The binder, an antibody Fv, covered a mostly helical surface of a UrcA family protein from Pseudoalteromonas. All structures and binding effects described here were computed rather than measured, so however plausible, they remain predictions.

Target sequence: MKKMIILIASVISIGYYLNAKASQSSFKKETEVKTFSDIYYKIETSSVSIDEIIIGATEFALTMCADRSYQEALGNTVQSCNHHFKMTKDRCASYLIKNSQRFYKDKTKVTLLTERFINCVS

Starting binder: VH: QVQLVQSGAEVKKPGASVKVSCKASGYTFTKYAINWMRQAPGQGLEWMGWILPIFDLPTYADKFQGRVTFTLDTSISTAYMELSRLRSDDTAVYYCARGSPPDKPGFAPLDIWGQGTLVTVSS VL: DVVMTQSPLSLPVTLGQPASISCRSSQSSQGKFFLPVPHWYLQKPGQSPQLLIYLVSKRFSGVPDRFSGSGSGTDFTLKISRVEAEDVGVYYCMQTGEISSTFGQGTKLEIK

Co-folded model of the target and the binder:
Amino acid sequence: MKKMIILIASVISIGYYLNAKASQSSFKKETEVKTFSDIYYKIETSSVSIDEIIIGATEFALTMCADRSYQEALGNTVQSCNHHFKMTKDRCASYLIKNSQRFYKDKTKVTLLTERFINCVS
Amino acid sequence: QVQLVQSGAEVKKPGASVKVSCKASGYTFTKYAINWMRQAPGQGLEWMGWILPIFDLPTYADKFQGRVTFTLDTSISTAYMELSRLRSDDTAVYYCARGSPPDKPGFAPLDIWGQGTLVTVSS
Amino acid sequence: DVVMTQSPLSLPVTLGQPASISCRSSQSSQGKFFLPVPHWYLQKPGQSPQLLIYLVSKRFSGVPDRFSGSGSGTDFTLKISRVEAEDVGVYYCMQTGEISSTFGQGTKLEIK
């Protein structure tokens, strides 16, 4: 389904906004995924694990929870978003791991897996 | 000065194809999605789809699936929209627009628009 | 797919008076944390559309503070506190849907 394409565009734009920071730290990029954009820098030279995809997607979700005006436009609070994510993340991570490969090299598949996780915790 | 500049007006016959260009300047082309819209005379805006330049990954609105193709030339920061098997009801002004970065959730407001390209399809 | 329904479709207004435009989504964002929310655009006569309000209520750079947006769930509103001659044009709300972005039909604002 393509309903997540707008979310994917938002996620990808964050990745490229942080590109300059990741380039300055390039000698560390293959050992550590902390943010969603780190996935895309790593995949340019190697593969990413499903666990690394979930780490990056988690960082994205918490960033969206922390945007007060966005959450208020949805009828939520920062706190209610953080609570909901905390209550759902483990189930959604387990579902994703159970239904996926261990490693990915294809940016399109990584983007779709991120979308699947975000939709699950939504 | 961030801008999107589109190719000039075109006149086509039914059954032909048209390719509209959208050249970006003043920003890093690969950081933002390019959306395509059209507006038939006297009508409202219609979203046709979008493309992610870094992945060369297009998404097409269902209505246009199978007839529209989005492509890129990143070396000249240019996006293209090609619409095939043109009909008279494809007569419209076609727009490209830039999506915002993802630190603005609510899914890419279109902050910079091209000037529009009139495509006239007549027999 | 999401349908965005604008009301009214034609809005004649006296200069200096307030104007209000409604946009209703066929799909509620209530109870979700990561769904898109609407943006508002103005297309002045003979021009390309321009972004006015994004994320329901945030004014885009350079947009006068007489423009405001509000709403939640399915119902969203753009308000102009005092209409000026330069505000003439067609106003569109836009929301991303399940597989596509969707514009409302447009509201033509005219000075009467």

Residues were numbered sequentially along each chain. In the starting model, light CDR-L1 lay against the target around Met64, Tyr70 and Cys81, while heavy CDR-H2 reached target Tyr40, Lys107 and Thr108. Each design was built on and compared with the reference, meaning the best design so far, initially the starting binder.

## Design 1

Predicted binding verdict for light F34D/V37I: worsened. In CDR-L1, Phe34 had nestled among target Ala61, Met64, Cys65, Cys81, Ile118, Val121 and Ser122, and light Val37 had touched target Ala73 and Leu74. The variant could not be placed reliably. A carboxylate probably suited that largely nonpolar pocket poorly, though this design did not separate the mutations.

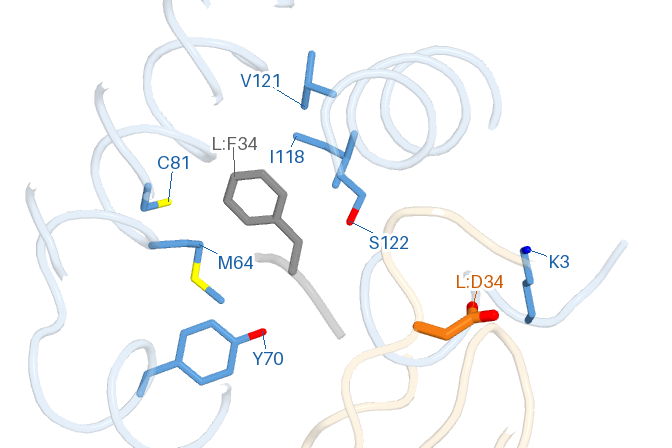
Light F34D laid onto the reference pose near target Met64, Cys81 and Ile118, with the old side chain gray, the new one orange and target residues blue. In every panel, a dashed line is a polar contact in that particular model; the text goes by what most predictions agree on, which may be fewer bonds.

## Design 2

Heavy P105G/light F34R was computed against the reference, and the outcome was negative for binding. Heavy Pro105, in CDR-H3, had made no stable target contact, and the variant gave no trustworthy pose. Arginine at light 34 would have brought charge into the nonpolar pocket, while the glycine may have loosened CDR-H3.

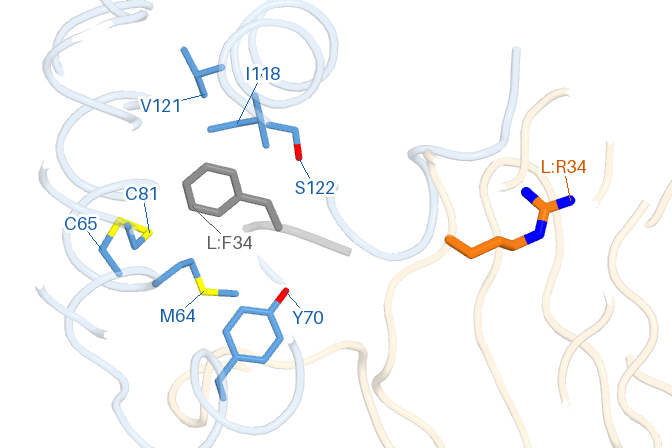
Light F34R laid onto the reference pose near target Met64, Cys65, Cys81 and Ile118.

## Design 3

Compared with the reference, the binder carrying heavy K31P/light I99L showed essentially no change in predicted affinity. Neither heavy 31 in CDR-H1 nor light 99 in CDR-L3 engaged the target consistently, before or after, although the pose moved. The mutations were not kept.

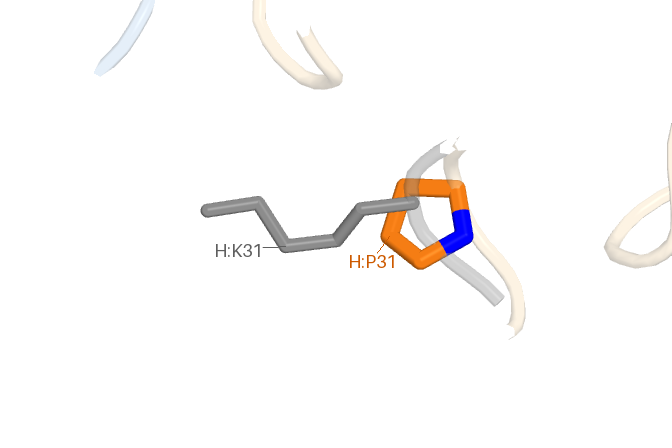
Heavy K31P, with the old binder laid onto the new pose and no target residue near enough to draw.

## Design 4

The binder with heavy G106D/light F34Y was expected to bind less avidly than the reference. Heavy Gly106, in CDR-H3, had formed no lasting contact, and the new pose was too uncertain to interpret. Tyrosine preserved the ring at light 34, but its hydroxyl may have been hard to bury. Alternatively, aspartate may have distorted the heavy loop.

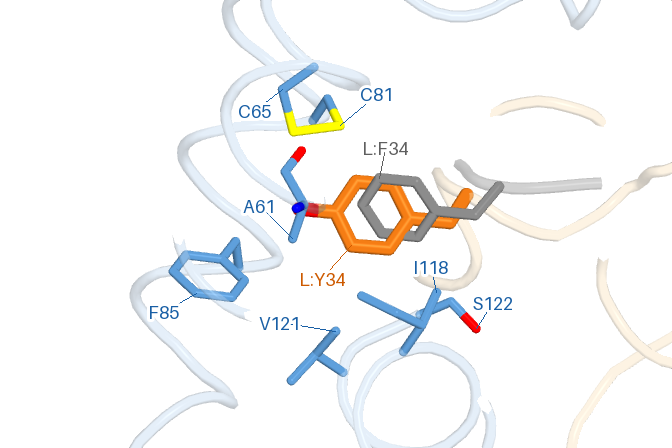
Light F34Y with target Ala61, Cys65, Cys81, Phe85 and Ile118.

## Design 5

Predicted binding verdict for heavy K31H/S100G: steady. In a shifted pose, heavy His31 rested against target Tyr41, where lysine had found no regular partner. Heavy 100, in CDR-H3, stayed unengaged. The added ring contact brought no evident net benefit, and the reference stood.

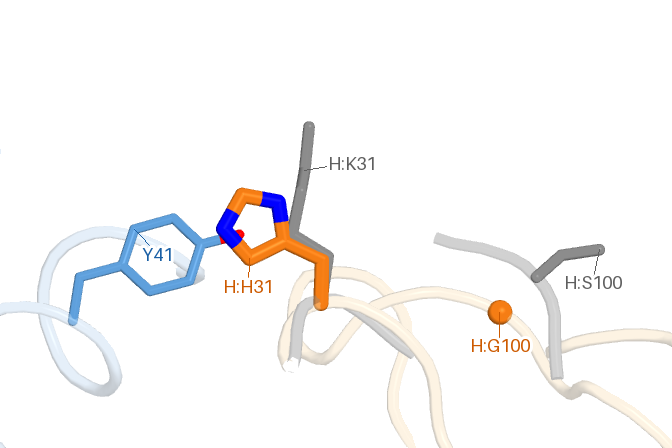
Heavy K31H/S100G with target Tyr41, the old binder laid onto the new pose.

## Design 6

Computed against the reference, heavy W50L/light I99W came out flat for binding. Neither original residue had held a steady contact. The binder shifted to meet the target's N-terminus: light Trp99 leaned on target Lys2, and heavy Leu50, in CDR-H2, grazed target Ile5 and Ile6. Heavy Asp62 also formed a salt bridge with target Lys2. These contacts yielded no advantage, and neither mutation was retained.

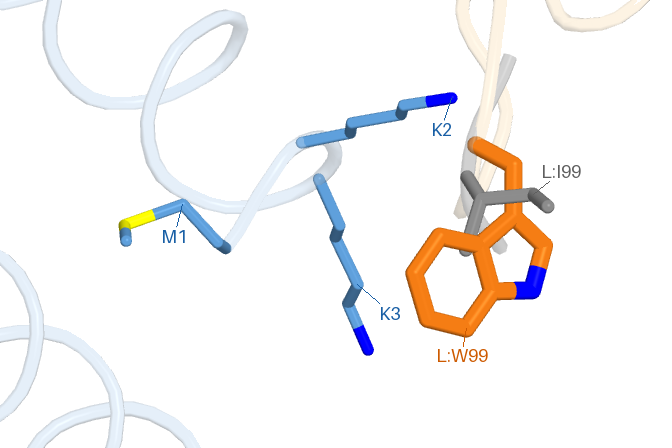
Light I99W with target Met1, Lys2 and Lys3.

## Design 7

Compared with the reference, the binder carrying light E98F showed a large gain in predicted affinity. Glu98, in CDR-L3, had lacked a stable partner, whereas phenylalanine packed against target Phe36, Phe60, Thr111, Thr114 and Glu115. The pose adjusted, and heavy Lys104 gained contact with target Met64 and a salt bridge to Asp67. The ring probably covered an aromatic patch that glutamate could not, particularly beside the target's own acidic Glu115. This design became the reference.

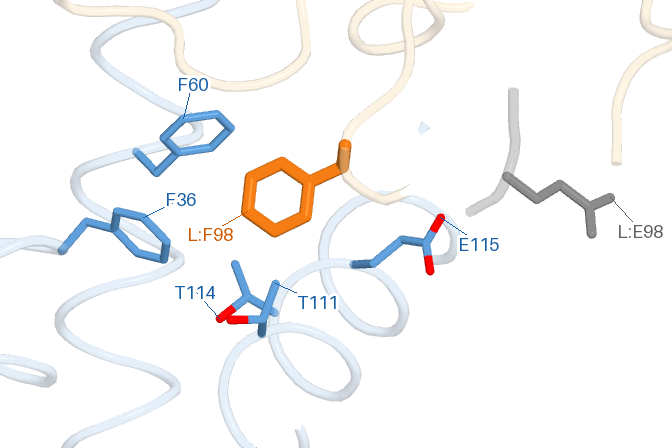
Light E98F with target Phe36, Phe60, Thr111, Thr114 and Glu115, the old binder laid onto the new pose.

## Design 8

The binder with light K32N/V37I was expected to bind less avidly than the reference. In CDR-L1, Asn32 preserved the backbone hydrogen bond to target Asn76 but lost lysine's packing against target Ser122. Light Ile37 touched target Tyr70 and Leu74 instead of Ala73 and Leu74. The shorter reach of asparagine may have mattered, but these small changes did not clearly explain the loss.

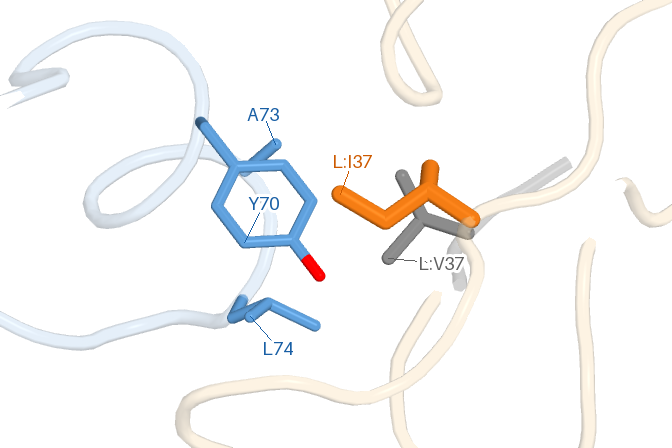
Light V37I with target Tyr70, Ala73 and Leu74.

## Design 9

Predicted binding verdict for heavy F107Y/light L35G: improved. Heavy Tyr107, in CDR-H3, kept phenylalanine's contacts with target Phe60 and Met64 and added Tyr70. Light Gly35 maintained leucine's backbone hydrogen bond to that same tyrosine. Nearby, light Phe33 and Phe34 gained backbone hydrogen bonds to target Ser122. Glycine may have let CDR-L1 settle closer, though neither mutation was tested alone. Both entered the reference.

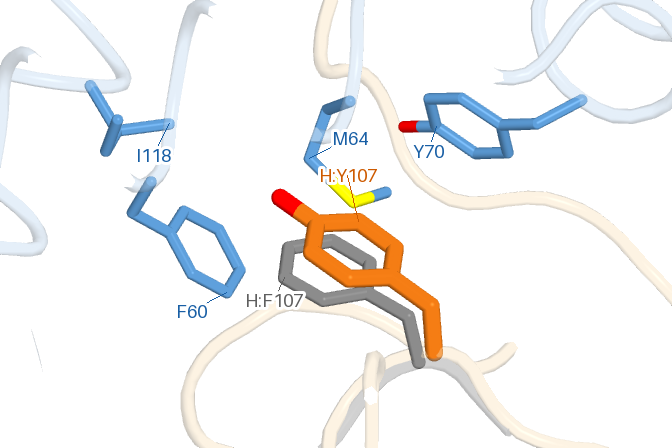
Heavy F107Y with target Phe60, Met64, Tyr70 and Ile118.

## Design 10

Light K32F was computed against the reference, and the outcome was strongly negative for binding. Lys32 had made a backbone hydrogen bond to target Asn76. The new phenylalanine took over the role of light Phe33, bonding through the backbone to target Gln71 and packing against Asn76, Ser80, Cys81 and His84. Light Phe33 moved toward target Ala61 and Met64, in the pocket used by light Phe34. The extra ring apparently pulled the loop out of register.

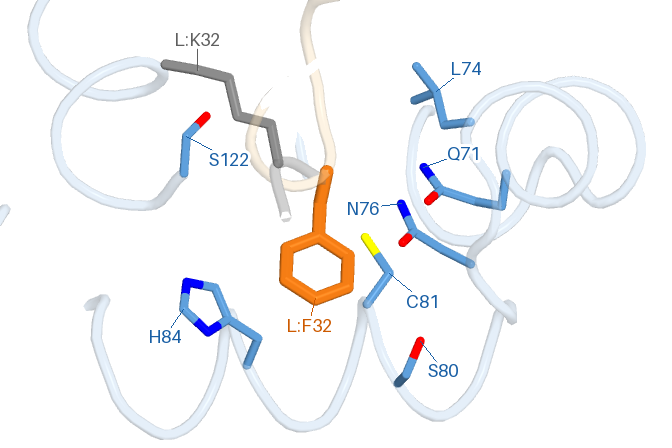
Light K32F with target Gln71, Asn76, Ser80, Cys81 and His84.

## Design 11

Relative to the reference, heavy F55Q/light L55S left predicted affinity about the same. In CDR-H2, Gln55 retained contact with target Tyr40 and the backbone hydrogen bond to Lys107, but gave up Ser37 and Tyr41. In CDR-L2, Ser55 only brushed target Ser69 and Tyr70, where leucine had packed. Both positions seemed tolerant of polar side chains, and the reference was unchanged.

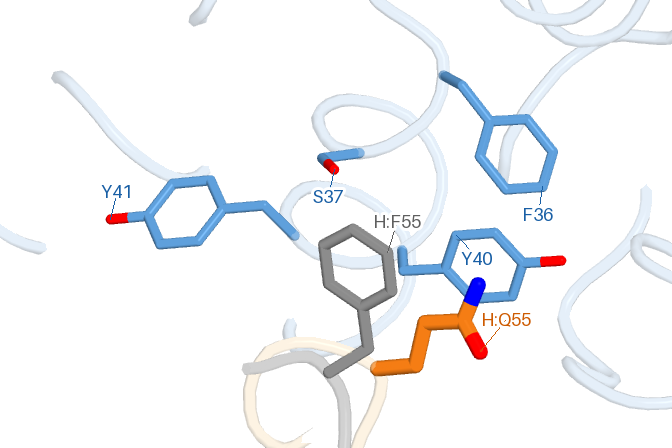
Heavy F55Q with target Phe36, Ser37, Tyr40 and Tyr41.

## Design 12

The binder with heavy P101K/K104F was expected to bind more avidly than the reference. In CDR-H3, position 104 traded its contact with target Met64 and salt bridge to Asp67 for packing against target Phe36, Phe60 and Thr111. Heavy Lys101 just reached target Met64, where proline had made no steady contact. Fuller burial of the aromatic patch plausibly outweighed the lost ion pair, although the mutations were not separated. Both were carried forward.

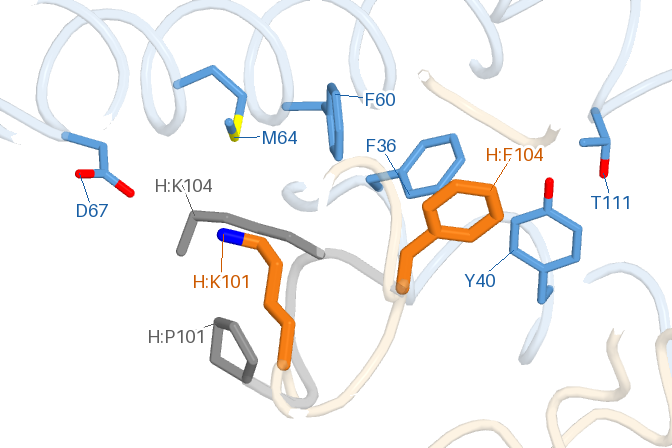
Heavy P101K/K104F with target Phe36, Phe60, Met64, Asp67 and Thr111, the old binder laid onto the new pose.

## Design 13

Predicted binding verdict for light V37I: steady. Isoleucine kept valine's contacts with target Tyr70 and Leu74 and added Ala73, but was not adopted. Its neutrality suggested that light F34D and K32N had driven the losses in designs 1 and 8, though those had different backgrounds.

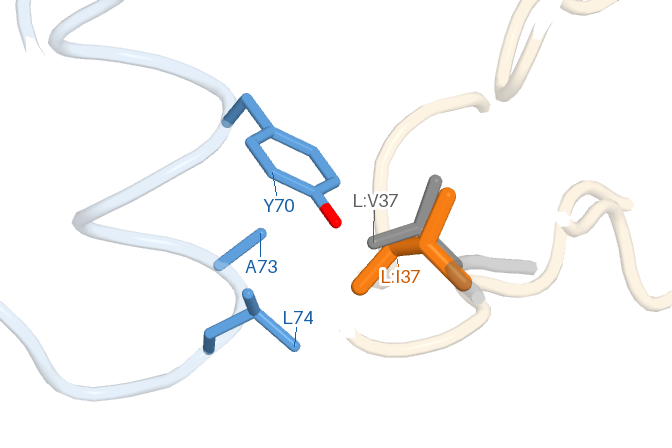
Light V37I beside target Tyr70, Ala73 and Leu74.

## Design 14

Computed against the reference, heavy F104M/light F34V was strongly negative for binding. Heavy Met104 held on to target Phe60 but lost Phe36 and Thr111. Light Val34 reached only target Phe60, Met64 and Ile118, leaving much of its pocket and losing the backbone hydrogen bonds to Tyr70 and Ser122. A new salt bridge from heavy Lys101 to target Asp67 did not compensate. Removing the rings probably left both sites underfilled.

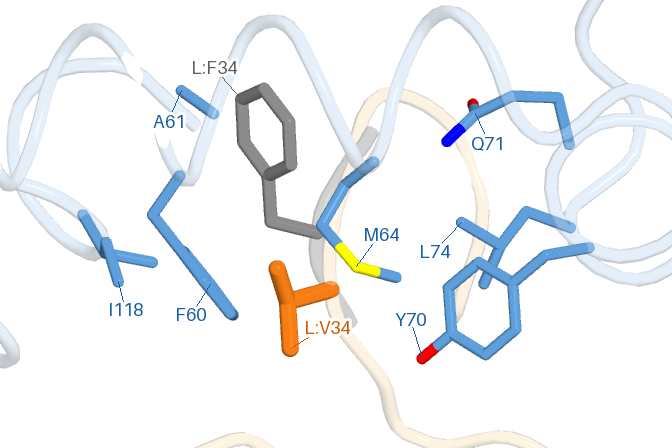
Light F34V with target Phe60, Ala61, Met64, Tyr70 and Ile118.

## Overall best and target preferences

Design 12 ranked best, with predicted binding far better than that of the starting binder. It carried heavy P101K/K104F/F107Y and light L35G/E98F.

Final binder: VH: QVQLVQSGAEVKKPGASVKVSCKASGYTFTKYAINWMRQAPGQGLEWMGWILPIFDLPTYADKFQGRVTFTLDTSISTAYMELSRLRSDDTAVYYCARGSKPDFPGYAPLDIWGQGTLVTVSS VL: DVVMTQSPLSLPVTLGQPASISCRSSQSSQGKFFGPVPHWYLQKPGQSPQLLIYLVSKRFSGVPDRFSGSGSGTDFTLKISRVEAEDVGVYYCMQTGFISSTFGQGTKLEIK

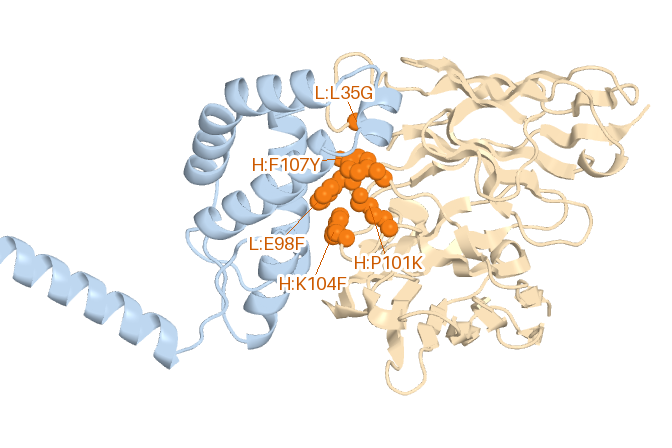
The whole final complex, with the target pale blue, the binder pale orange and side chains that differ from the start as orange spheres.

The predictions favored aromatic side chains on two neighboring nonpolar sites. Light Phe98 and heavy Phe104 covered target Phe36 and Phe60, with heavy Tyr107 alongside on Phe60, Met64 and Tyr70; only light Phe98 had its benefit isolated. Light Phe34 filled the pocket around target Met64, Cys81 and Ile118. Around it, the favored CDR-L1 had Lys32, Phe33 and Gly35, supporting backbone hydrogen bonds, and valine or isoleucine at 37. Position 55 of each chain was more forgiving.

The predictions disfavored an extra aromatic ring at light 32, and probably asparagine there too. They also disfavored every design with a charged, hydroxyl-bearing or smaller residue at light 34, although each included a second mutation.